# Designing a minibinder for a bacterial alpha/beta fold hydrolase

An exposed protein strand poses a double chemical problem: its backbone needs hydrogen-bond partners, while the oily side chains around it need shelter from water. Our target, a bacterial alpha/beta fold hydrolase (possibly just one domain), offers such a strand flanked by helices. Every structure and outcome here reflects a computer prediction, not a laboratory measurement.

Target sequence: MDVLRTPDERFDNLPDYPFPPSYAVVETRGVPPVRMHYVDAGPADGPVVVLLHGQPTWSFMYRNVIRALVDSGMRVIAPDNVGYGRSDKLVDATTYTFRRHIDWTRSLIDGLGLREATLVVQDWGGPIGLSVLPPP

Starting binder, 71 residues: MEIEIESEEYPKNLKLNDDGNIVIYRVRFGNNNFVVAKSKDTGFIVIVFQGSDDDFDADALIKVIKKFKKL

The two are predicted to dock like this:
Amino acid sequence: MDVLRTPDERFDNLPDYPFPPSYAVVETRGVPPVRMHYVDAGPADGPVVVLLHGQPTWSFMYRNVIRALVDSGMRVIAPDNVGYGRSDKLVDATTYTFRRHIDWTRSLIDGLGLREATLVVQDWGGPIGLSVLPPP
Amino acid sequence: MEIEIESEEYPKNLKLNDDGNIVIYRVRFGNNNFVVAKSKDTGFIVIVFQGSDDDFDADALIKVIKKFKKL
Repeated sequence: MDVLRTPDERFDNLPDYPFPPSYAVVETRGVPPVRMHYVDAGPADGPVVVLLHGQPTWSFMYRNVIRALVDSGMRVIAPDNVGYGRSDKLVDATTYTFRRHIDWTRSLIDGLGLREATLVVQDWGGPIGLSVLPPP
Repeated sequence: MEIEIESEEYPKNLKLNDDGNIVIYRVRFGNNNFVVAKSKDTGFIVIVFQGSDDDFDADALIKVIKKFKKL
């Protein structure tokens, strides 16, 4: 399965988006592990807020929200879904399913050890946001 | 400006992937509308905002987060 990675230079000089990139390897059944980009900004011990973007956007849409939340003392995690922004892109477009996006997001949240986070979603709130809540 | 919880809706037998006890709130702050799903079991909260990217109100979001995390 072919994976594409946007060169870092394409993200130079973005307006109001000063966040250094962070990366994690994420997994879903039937797809090799891929690199998912996320913003991790704000105080490390602050209340954690995860900002989940909708399609066809990426974490850039939240650039002003990230700043406001950080300024209020919160830690902000803003991932790019696989296939978007600075995350890896899969050449086979049929690979992208709603369940796989849920799996990748949960893989990131679990890998970061986030336990009591507030998830913020736009319009997609039911399926993705509720589907990434930890099971009992 | 004050946050208003327009109504508290407690869906009977709401089933989710994690089978947790979820409480649903409809929340209004000015022209901002949120649906908040709070897990009683895990402390996780999902905030759904309704609207376009262009109309996102970070101040309203901050107040809603603080309301539900620091009651």

The binder lays its fourth strand along the target's Ala117 to Asp123 and rests its helix on the target's Val65 to Met74. Each round modifies the template, the best design so far. Substituted residues are the binder's, and the partners they contact are the target's.

## Round 1: Ile45Met/Val48Phe/Phe56Ile/Leu61Arg

Problem: Strand residue Ile45 pairs with Ala117 and Leu119. Val48 touches Val121, loop residue Phe56 touches Val65, and helical Leu61 touches Val120. What do these substitutions do to predicted binding?

Solution: They weaken it greatly, and no reliable pose emerges. Arginine may bring charge into an oily contact, though any of the four could contribute.

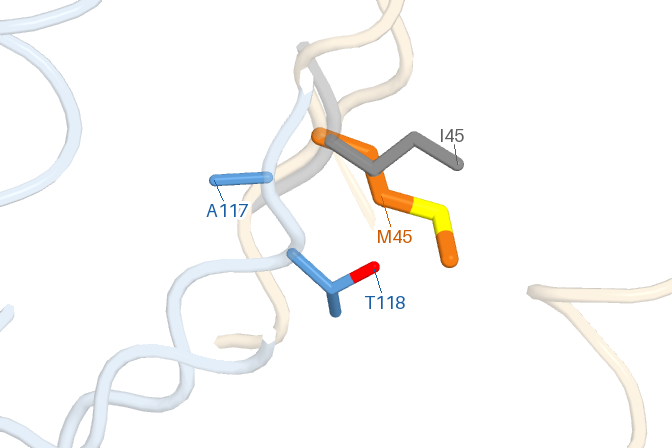
Ile45Met near Ala117 and Thr118, with the old side chain gray, the new one orange and target residues blue. The close-ups each come from a single predicted structure, whose polar contacts are dashed; the text counts only contacts that most of the models share.

## Round 2: Asn17Phe/Ile47Arg/Gln50His/Leu61Arg

Problem: Ile47 pairs with Leu119 and Val121, and Leu61 meets Val120. Asn17 and Gln50 graze Ser131 and Asp123, respectively. Do these substitutions affect modelled binding?

Solution: They seem to: it weakens sharply, leaving the pose uncertain. Burying arginines where hydrocarbons sat is a plausible cause.

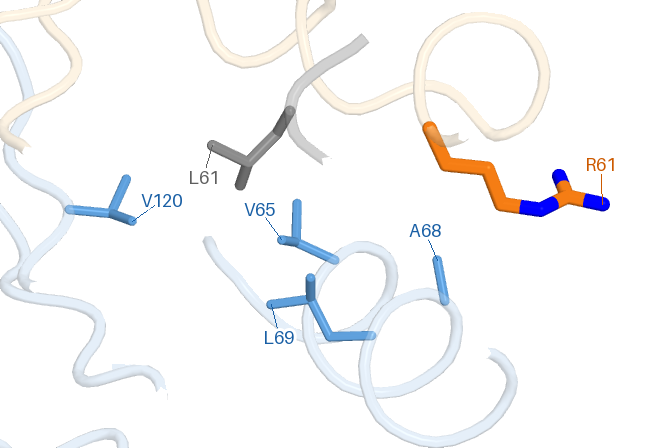
Leu61Arg, laid onto the template's pose, near Val65, Ala68, Leu69 and Val120.

## Round 3: Gly20Arg/Phe44Trp

Problem: Loop residue Gly20 has no steady partner. Strand residue Phe44 touches Arg115 to Ala117, Leu119, Leu133 and Pro134. For predicted binding, is this variant an upgrade or a downgrade?

Solution: An upgrade, and the new template. Trp44 also reaches Ile109 and Leu114, probably burying more oily surface. Arg20 hydrogen-bonds to Leu133's backbone despite approaching the like-charged Arg106, so either substitution may help.

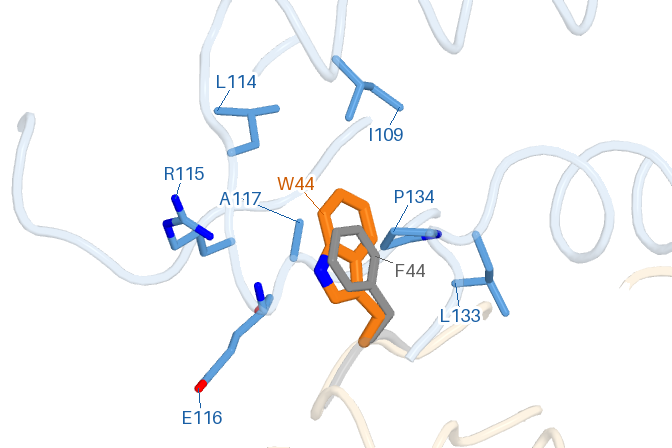
Phe44Trp among Ile109, Leu114, Leu133 and Pro134.

## Round 4: Asp41Tyr/Phe56Ile

Problem: In the binder's loops, Asp41 rests on Pro136 and Phe56 on Val65. What is the predicted effect on binding?

Solution: Neutral, so the template stays. Ile56 adds Tyr62, but Tyr41 only brushes Pro136 and the binder's Arg20 loses its hydrogen bond. Gains and losses may cancel.

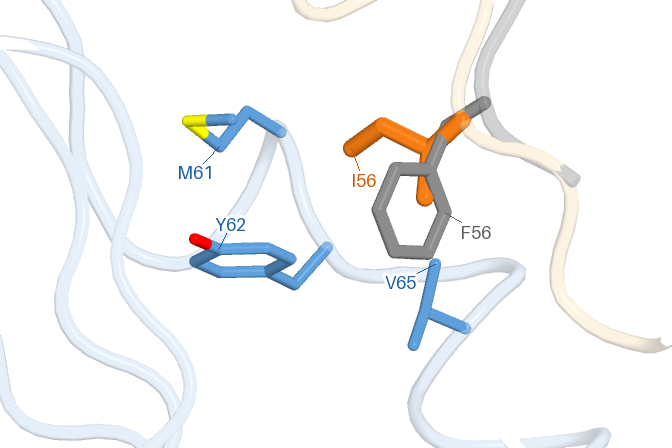
Phe56Ile beside Met61, Tyr62 and Val65.

## Round 5: Thr42Arg/Trp44Arg/Leu61Phe/Ile62Tyr

Problem: Thr42 touches Pro136, and Trp44 fills the pocket by Ile109. On the helix, Leu61 meets Val120, while Ile62 meets Ala68, Leu69 and Ser72. What do these substitutions do to computed binding?

Solution: They weaken it severely, with no dependable pose. Arginine likely suits the oily pocket poorly, and the rings may crowd the helix.

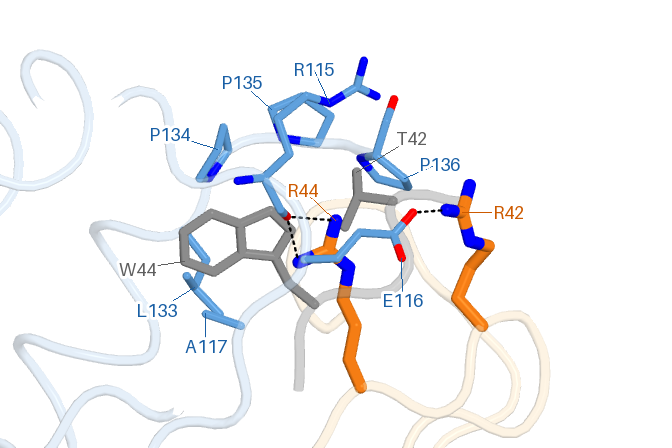
Trp44Arg and Thr42Arg near Arg115 to Ala117 and Leu133 to Pro136.

## Round 6: Trp44Asp/Val46Tyr/Phe49Gln/Gln50Asn

Problem: Along the strand, Trp44 fills its pocket, Val46 touches Leu119, Gly129 and Leu133, Phe49 covers Tyr62 and Val120 to Gln122, and Gln50 grazes Asp123. Is predicted binding affected?

Solution: It seems so: binding weakens greatly. Asp44 trades packing for hydrogen bonds to the Glu116 and Ala117 backbone, Tyr46 shifts toward Val121 and Leu130, and Gln49 keeps only backbone pairing with Val121. Polar contacts apparently cannot replace the lost burial.

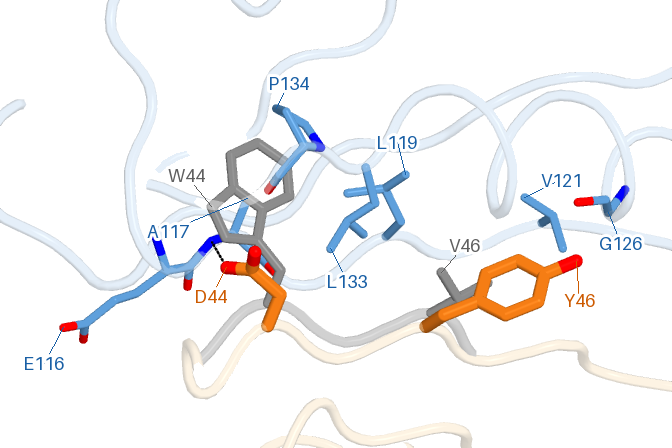
Trp44Asp and Val46Tyr near Glu116, Ala117, Leu119 and Val121.

## Round 7: Lys12Arg/Asn13Leu

Problem: Neither loop residue holds a steady contact. For modelled binding, is this an upgrade or a downgrade?

Solution: Neither; a sideways move, which is not kept. Leu13 settles on Gly126, Pro127 and Leu130, and Arg12 skims Trp124. Why this brings no gain is unclear.

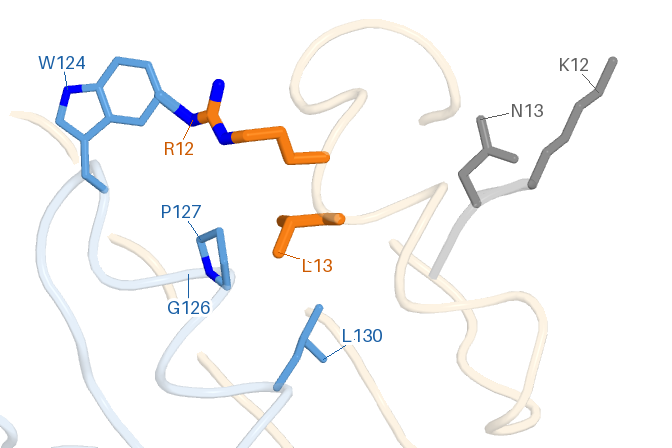
Asn13Leu and Lys12Arg near Trp124, Gly126, Pro127 and Leu130, with the old binder laid onto the new pose.

## Round 8: Leu16Ile/Ala37Phe/Ser52Pro/Ala58Pro

Problem: Leu16 grazes Ser131, strand residue Ala37 grazes Leu130, and helical Ala58 grazes Val65 and Ala68. Loop residue Ser52 has no steady partner. What is the expected effect on binding?

Solution: Positive, and all four enter the template. Ile16 and Phe37 pack against Leu130, Pro58 sits on Val65 and Ala68, and Pro52 brushes Gln122. The binder's Asn17 gains a hydrogen bond to Leu133's backbone as Arg20 loses its own. Firmer packing and proline's rigidity may both help.

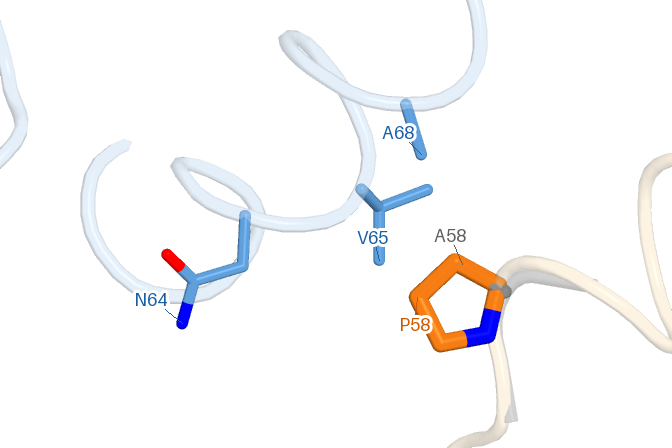
Ala58Pro beside Asn64, Val65 and Ala68.

## Round 9: Val46Leu/Phe56Ile

Problem: Val46 lies between the target's strand and helix, touching Leu119, Gly129, Leu130 and Leu133. Phe56 touches Val65. What does this pair do to predicted binding?

Solution: It strengthens binding, and both are carried forward. Leu46 also reaches Val121, Ile56 makes only light contacts, and the binder's Asp54 gains a backbone hydrogen bond to Gln122. Better filling of the groove is a likely reason, though leucine is not tested alone.

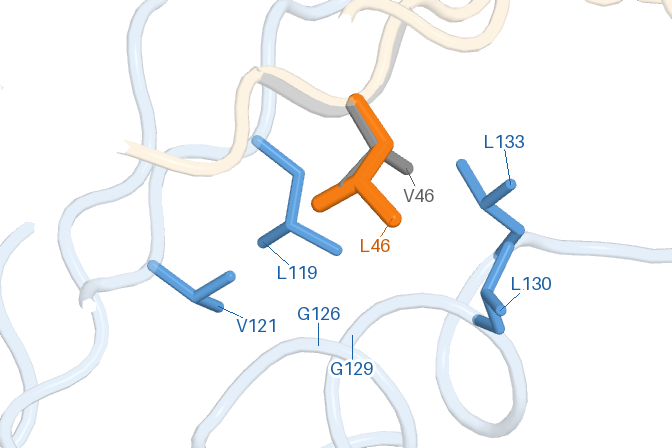
Val46Leu among Leu119, Val121, Gly129, Leu130 and Leu133.

## Round 10: Thr42Gly/Val48Leu/Asp53Asn/Asp54Ser

Problem: Thr42 touches Pro136, Val48 touches Val121 and Gly126, Asp53 has no steady partner, and Asp54's backbone bonds to Gln122. Do these substitutions affect computed binding?

Solution: They seem to: it weakens. Gly42 loses Pro136, Leu48 exchanges Gly126 for Gln122 and Asp123, and Ser54 keeps the bond. Lost loop packing or a poorer strand fit could be responsible.

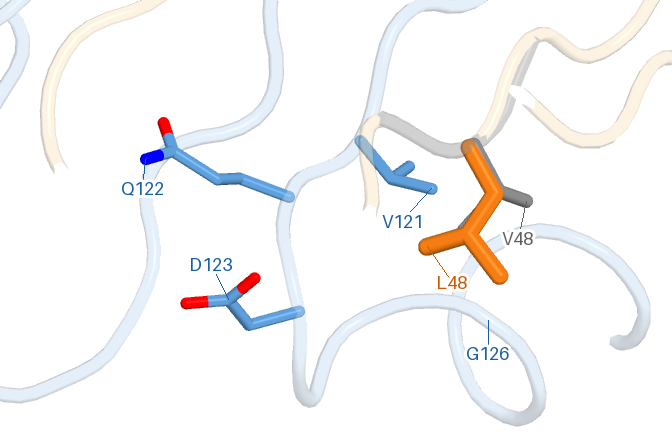
Val48Leu beside Val121, Gln122, Asp123 and Gly126.

## Round 11: Asn17Tyr/Asp18Asn/Asp19Leu/Thr42Val

Problem: Asn17 hydrogen-bonds to the backbone of Leu130, Ser131 and Leu133. Asp19 and Thr42 rest on Pro136, which Asp18 grazes. Is this a predicted upgrade or downgrade for binding?

Solution: A downgrade. Tyr17 packs on Leu130 and Ser131 without the hydrogen bonds, Leu19 makes only glancing contacts, and Val42 keeps Pro136. Asparagine's compact amide probably suits the exposed backbone at this helix end better.

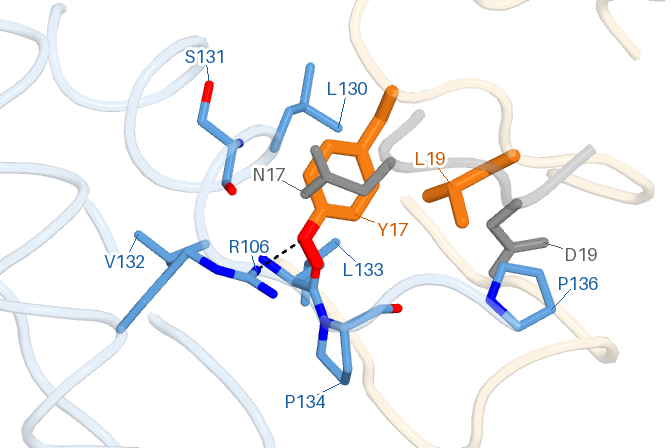
Asn17Tyr and Asp19Leu near Leu130, Ser131, Leu133 and Pro136.

## Round 12: Thr42Asn/Ile65His

Problem: Thr42 touches Pro136, and helical Ile65 touches Val49 and Met74. What is the modelled effect on binding?

Solution: Negative. Asn42 hydrogen-bonds to the Pro134 and Pro135 backbone, and His65 to Thr118. However, His65 leaves Val49, and the binder's Asn17 loses bonds to Ser131 and Leu133. The new polar contacts apparently do not repay these losses.

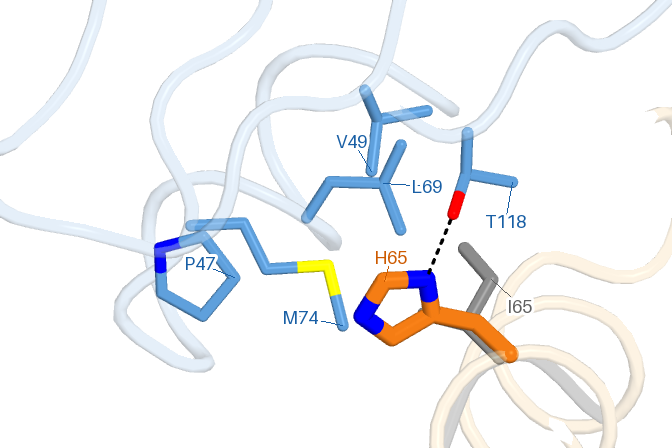
Ile65His near Val49, Met74 and Thr118.

## Round 13: Gly30Leu/Asp41Tyr

Problem: Loop residue Gly30 has no steady partner, while Asp41 rests on Pro136. What does this pair do to expected binding?

Solution: It weakens binding. Leu30 finds no partner, Tyr41 merely brushes Pro136, and the binder's Asn17 loses some hydrogen bonds. Round 4 tolerated Tyr41, so replacing the flexible glycine may matter, but the contacts cannot settle this.

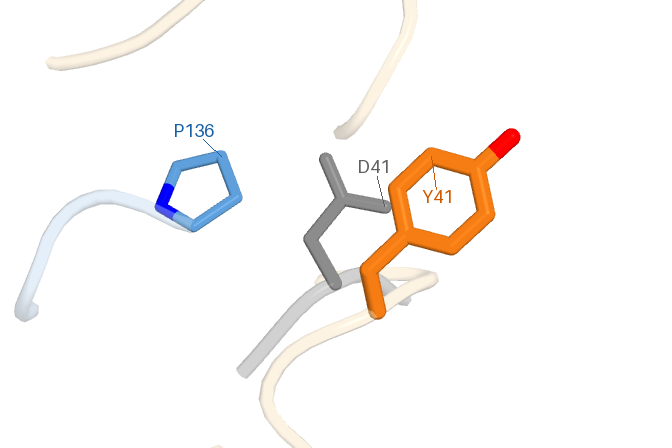
Asp41Tyr beside Pro136.

## Round 14: Asn17Val/Ile45Leu/Gly51Met/Leu71Val

Problem: Asn17 bonds to the target's helix end, Ile45 pairs with Ala117 and Leu119, Gly51 grazes Asp123, and terminal Leu71 touches Pro47. Is predicted binding affected?

Solution: It seems so: binding weakens. Leu45 keeps the pairing and adds Thr118, and Met51 meets Gln122, but Val17 and Val71 lose their partners. The binder's Arg20 takes over some hydrogen bonding, perhaps too little to replace asparagine.

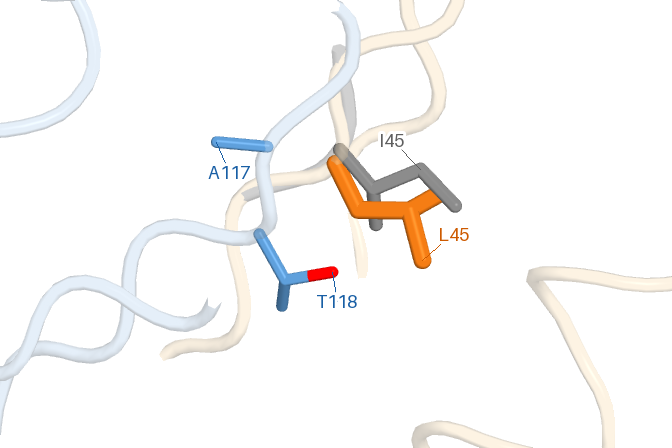
Ile45Leu beside Ala117 and Thr118.

## Round 15: Leu46Phe/Ile62Leu

Problem: Leu46 fills the groove from Val121 to Leu133, and Ile62 touches Ala68 and Ser72. For computed binding, is this an upgrade or a downgrade?

Solution: A downgrade. Phe46 trades Leu133 for Gly126, Leu62 trades Ala68 for Leu69 and Met74, and the binder's Asn17 loses some hydrogen bonds. The rigid ring may fit the groove less well.

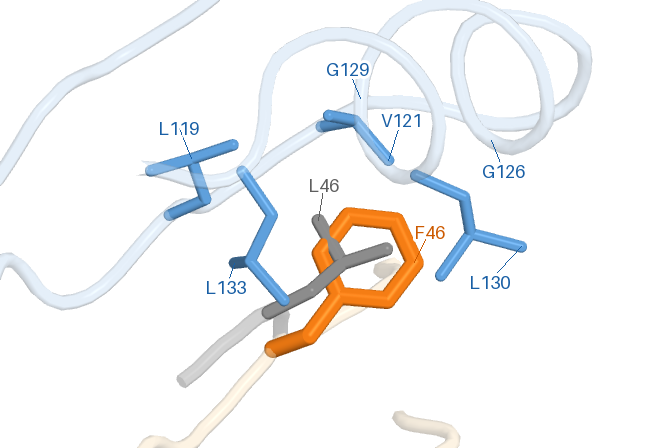
Leu46Phe among Leu119, Val121, Gly126, Leu130 and Leu133.

## Round 16: Asp41Met/Leu46Tyr

Problem: Asp41 rests on Pro136, and Leu46 occupies the groove lined by Leu119, Val121 and Leu130. What is the predicted effect on binding?

Solution: Negative, and strongly so. Met41 keeps Pro136, while Tyr46 keeps leucine's partners and hydrogen-bonds to Gly126's backbone. The binder's Val48 loses Gly126. These contacts hardly explain so large a drop, though a bulky, polar ring may strain the groove.

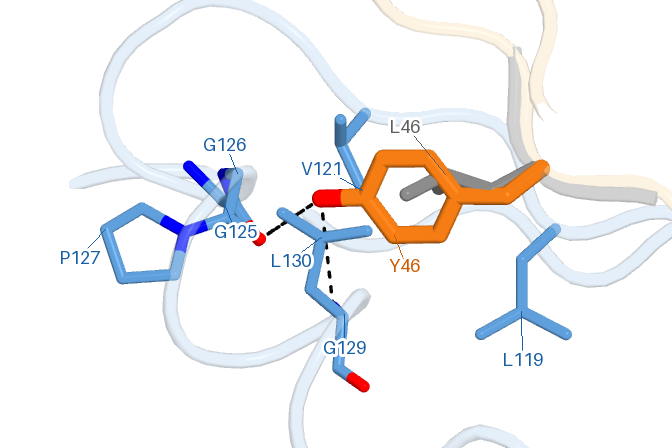
Leu46Tyr among Leu119, Val121, Gly126, Gly129 and Leu130.

## The final design

The round 9 template is the best overall, with a confidently modelled interface and far better predicted binding than the start. It carries Leu16Ile/Gly20Arg/Ala37Phe/Phe44Trp/Val46Leu/Ser52Pro/Phe56Ile/Ala58Pro.

Final sequence: MEIEIESEEYPKNLKINDDRNIVIYRVRFGNNNFVVFKSKDTGWILIVFQGPDDDIDPDALIKVIKKFKKL

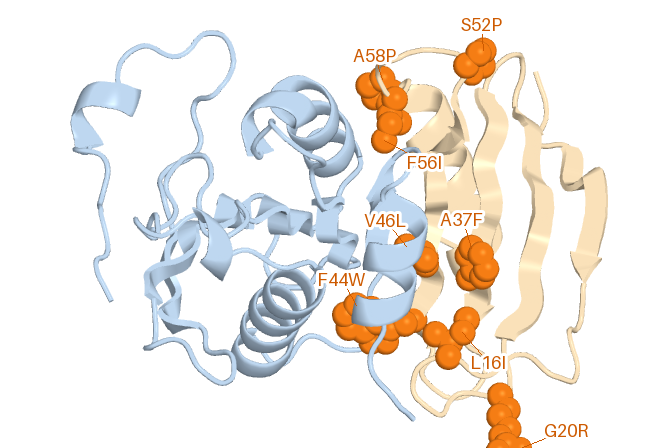
The final complex, with the target pale blue, the binder pale orange and side chains that differ from the start as orange spheres.

## What this target wants

The predictions favor a binder strand whose Ile45, Ile47 and Phe49 pair with the target's backbone from Ala117 to Asp123. That strand does best with a large aromatic, tryptophan, at 44, a medium aliphatic, leucine, at 46, and compact valine at 48.

Around it, the predictions favor nonpolar side chains at binder positions 16 and 37 over the target's Leu130, and an aliphatic helix face at 58, 61, 62 and 65. Binder position 17 appears to need a small hydrogen-bond donor such as asparagine.

They disfavor charge at binder positions 44, 47 and 61, rings at 46, and trading oily packing for hydrogen bonds. Because substitutions always come in groups here, each preference remains an inference.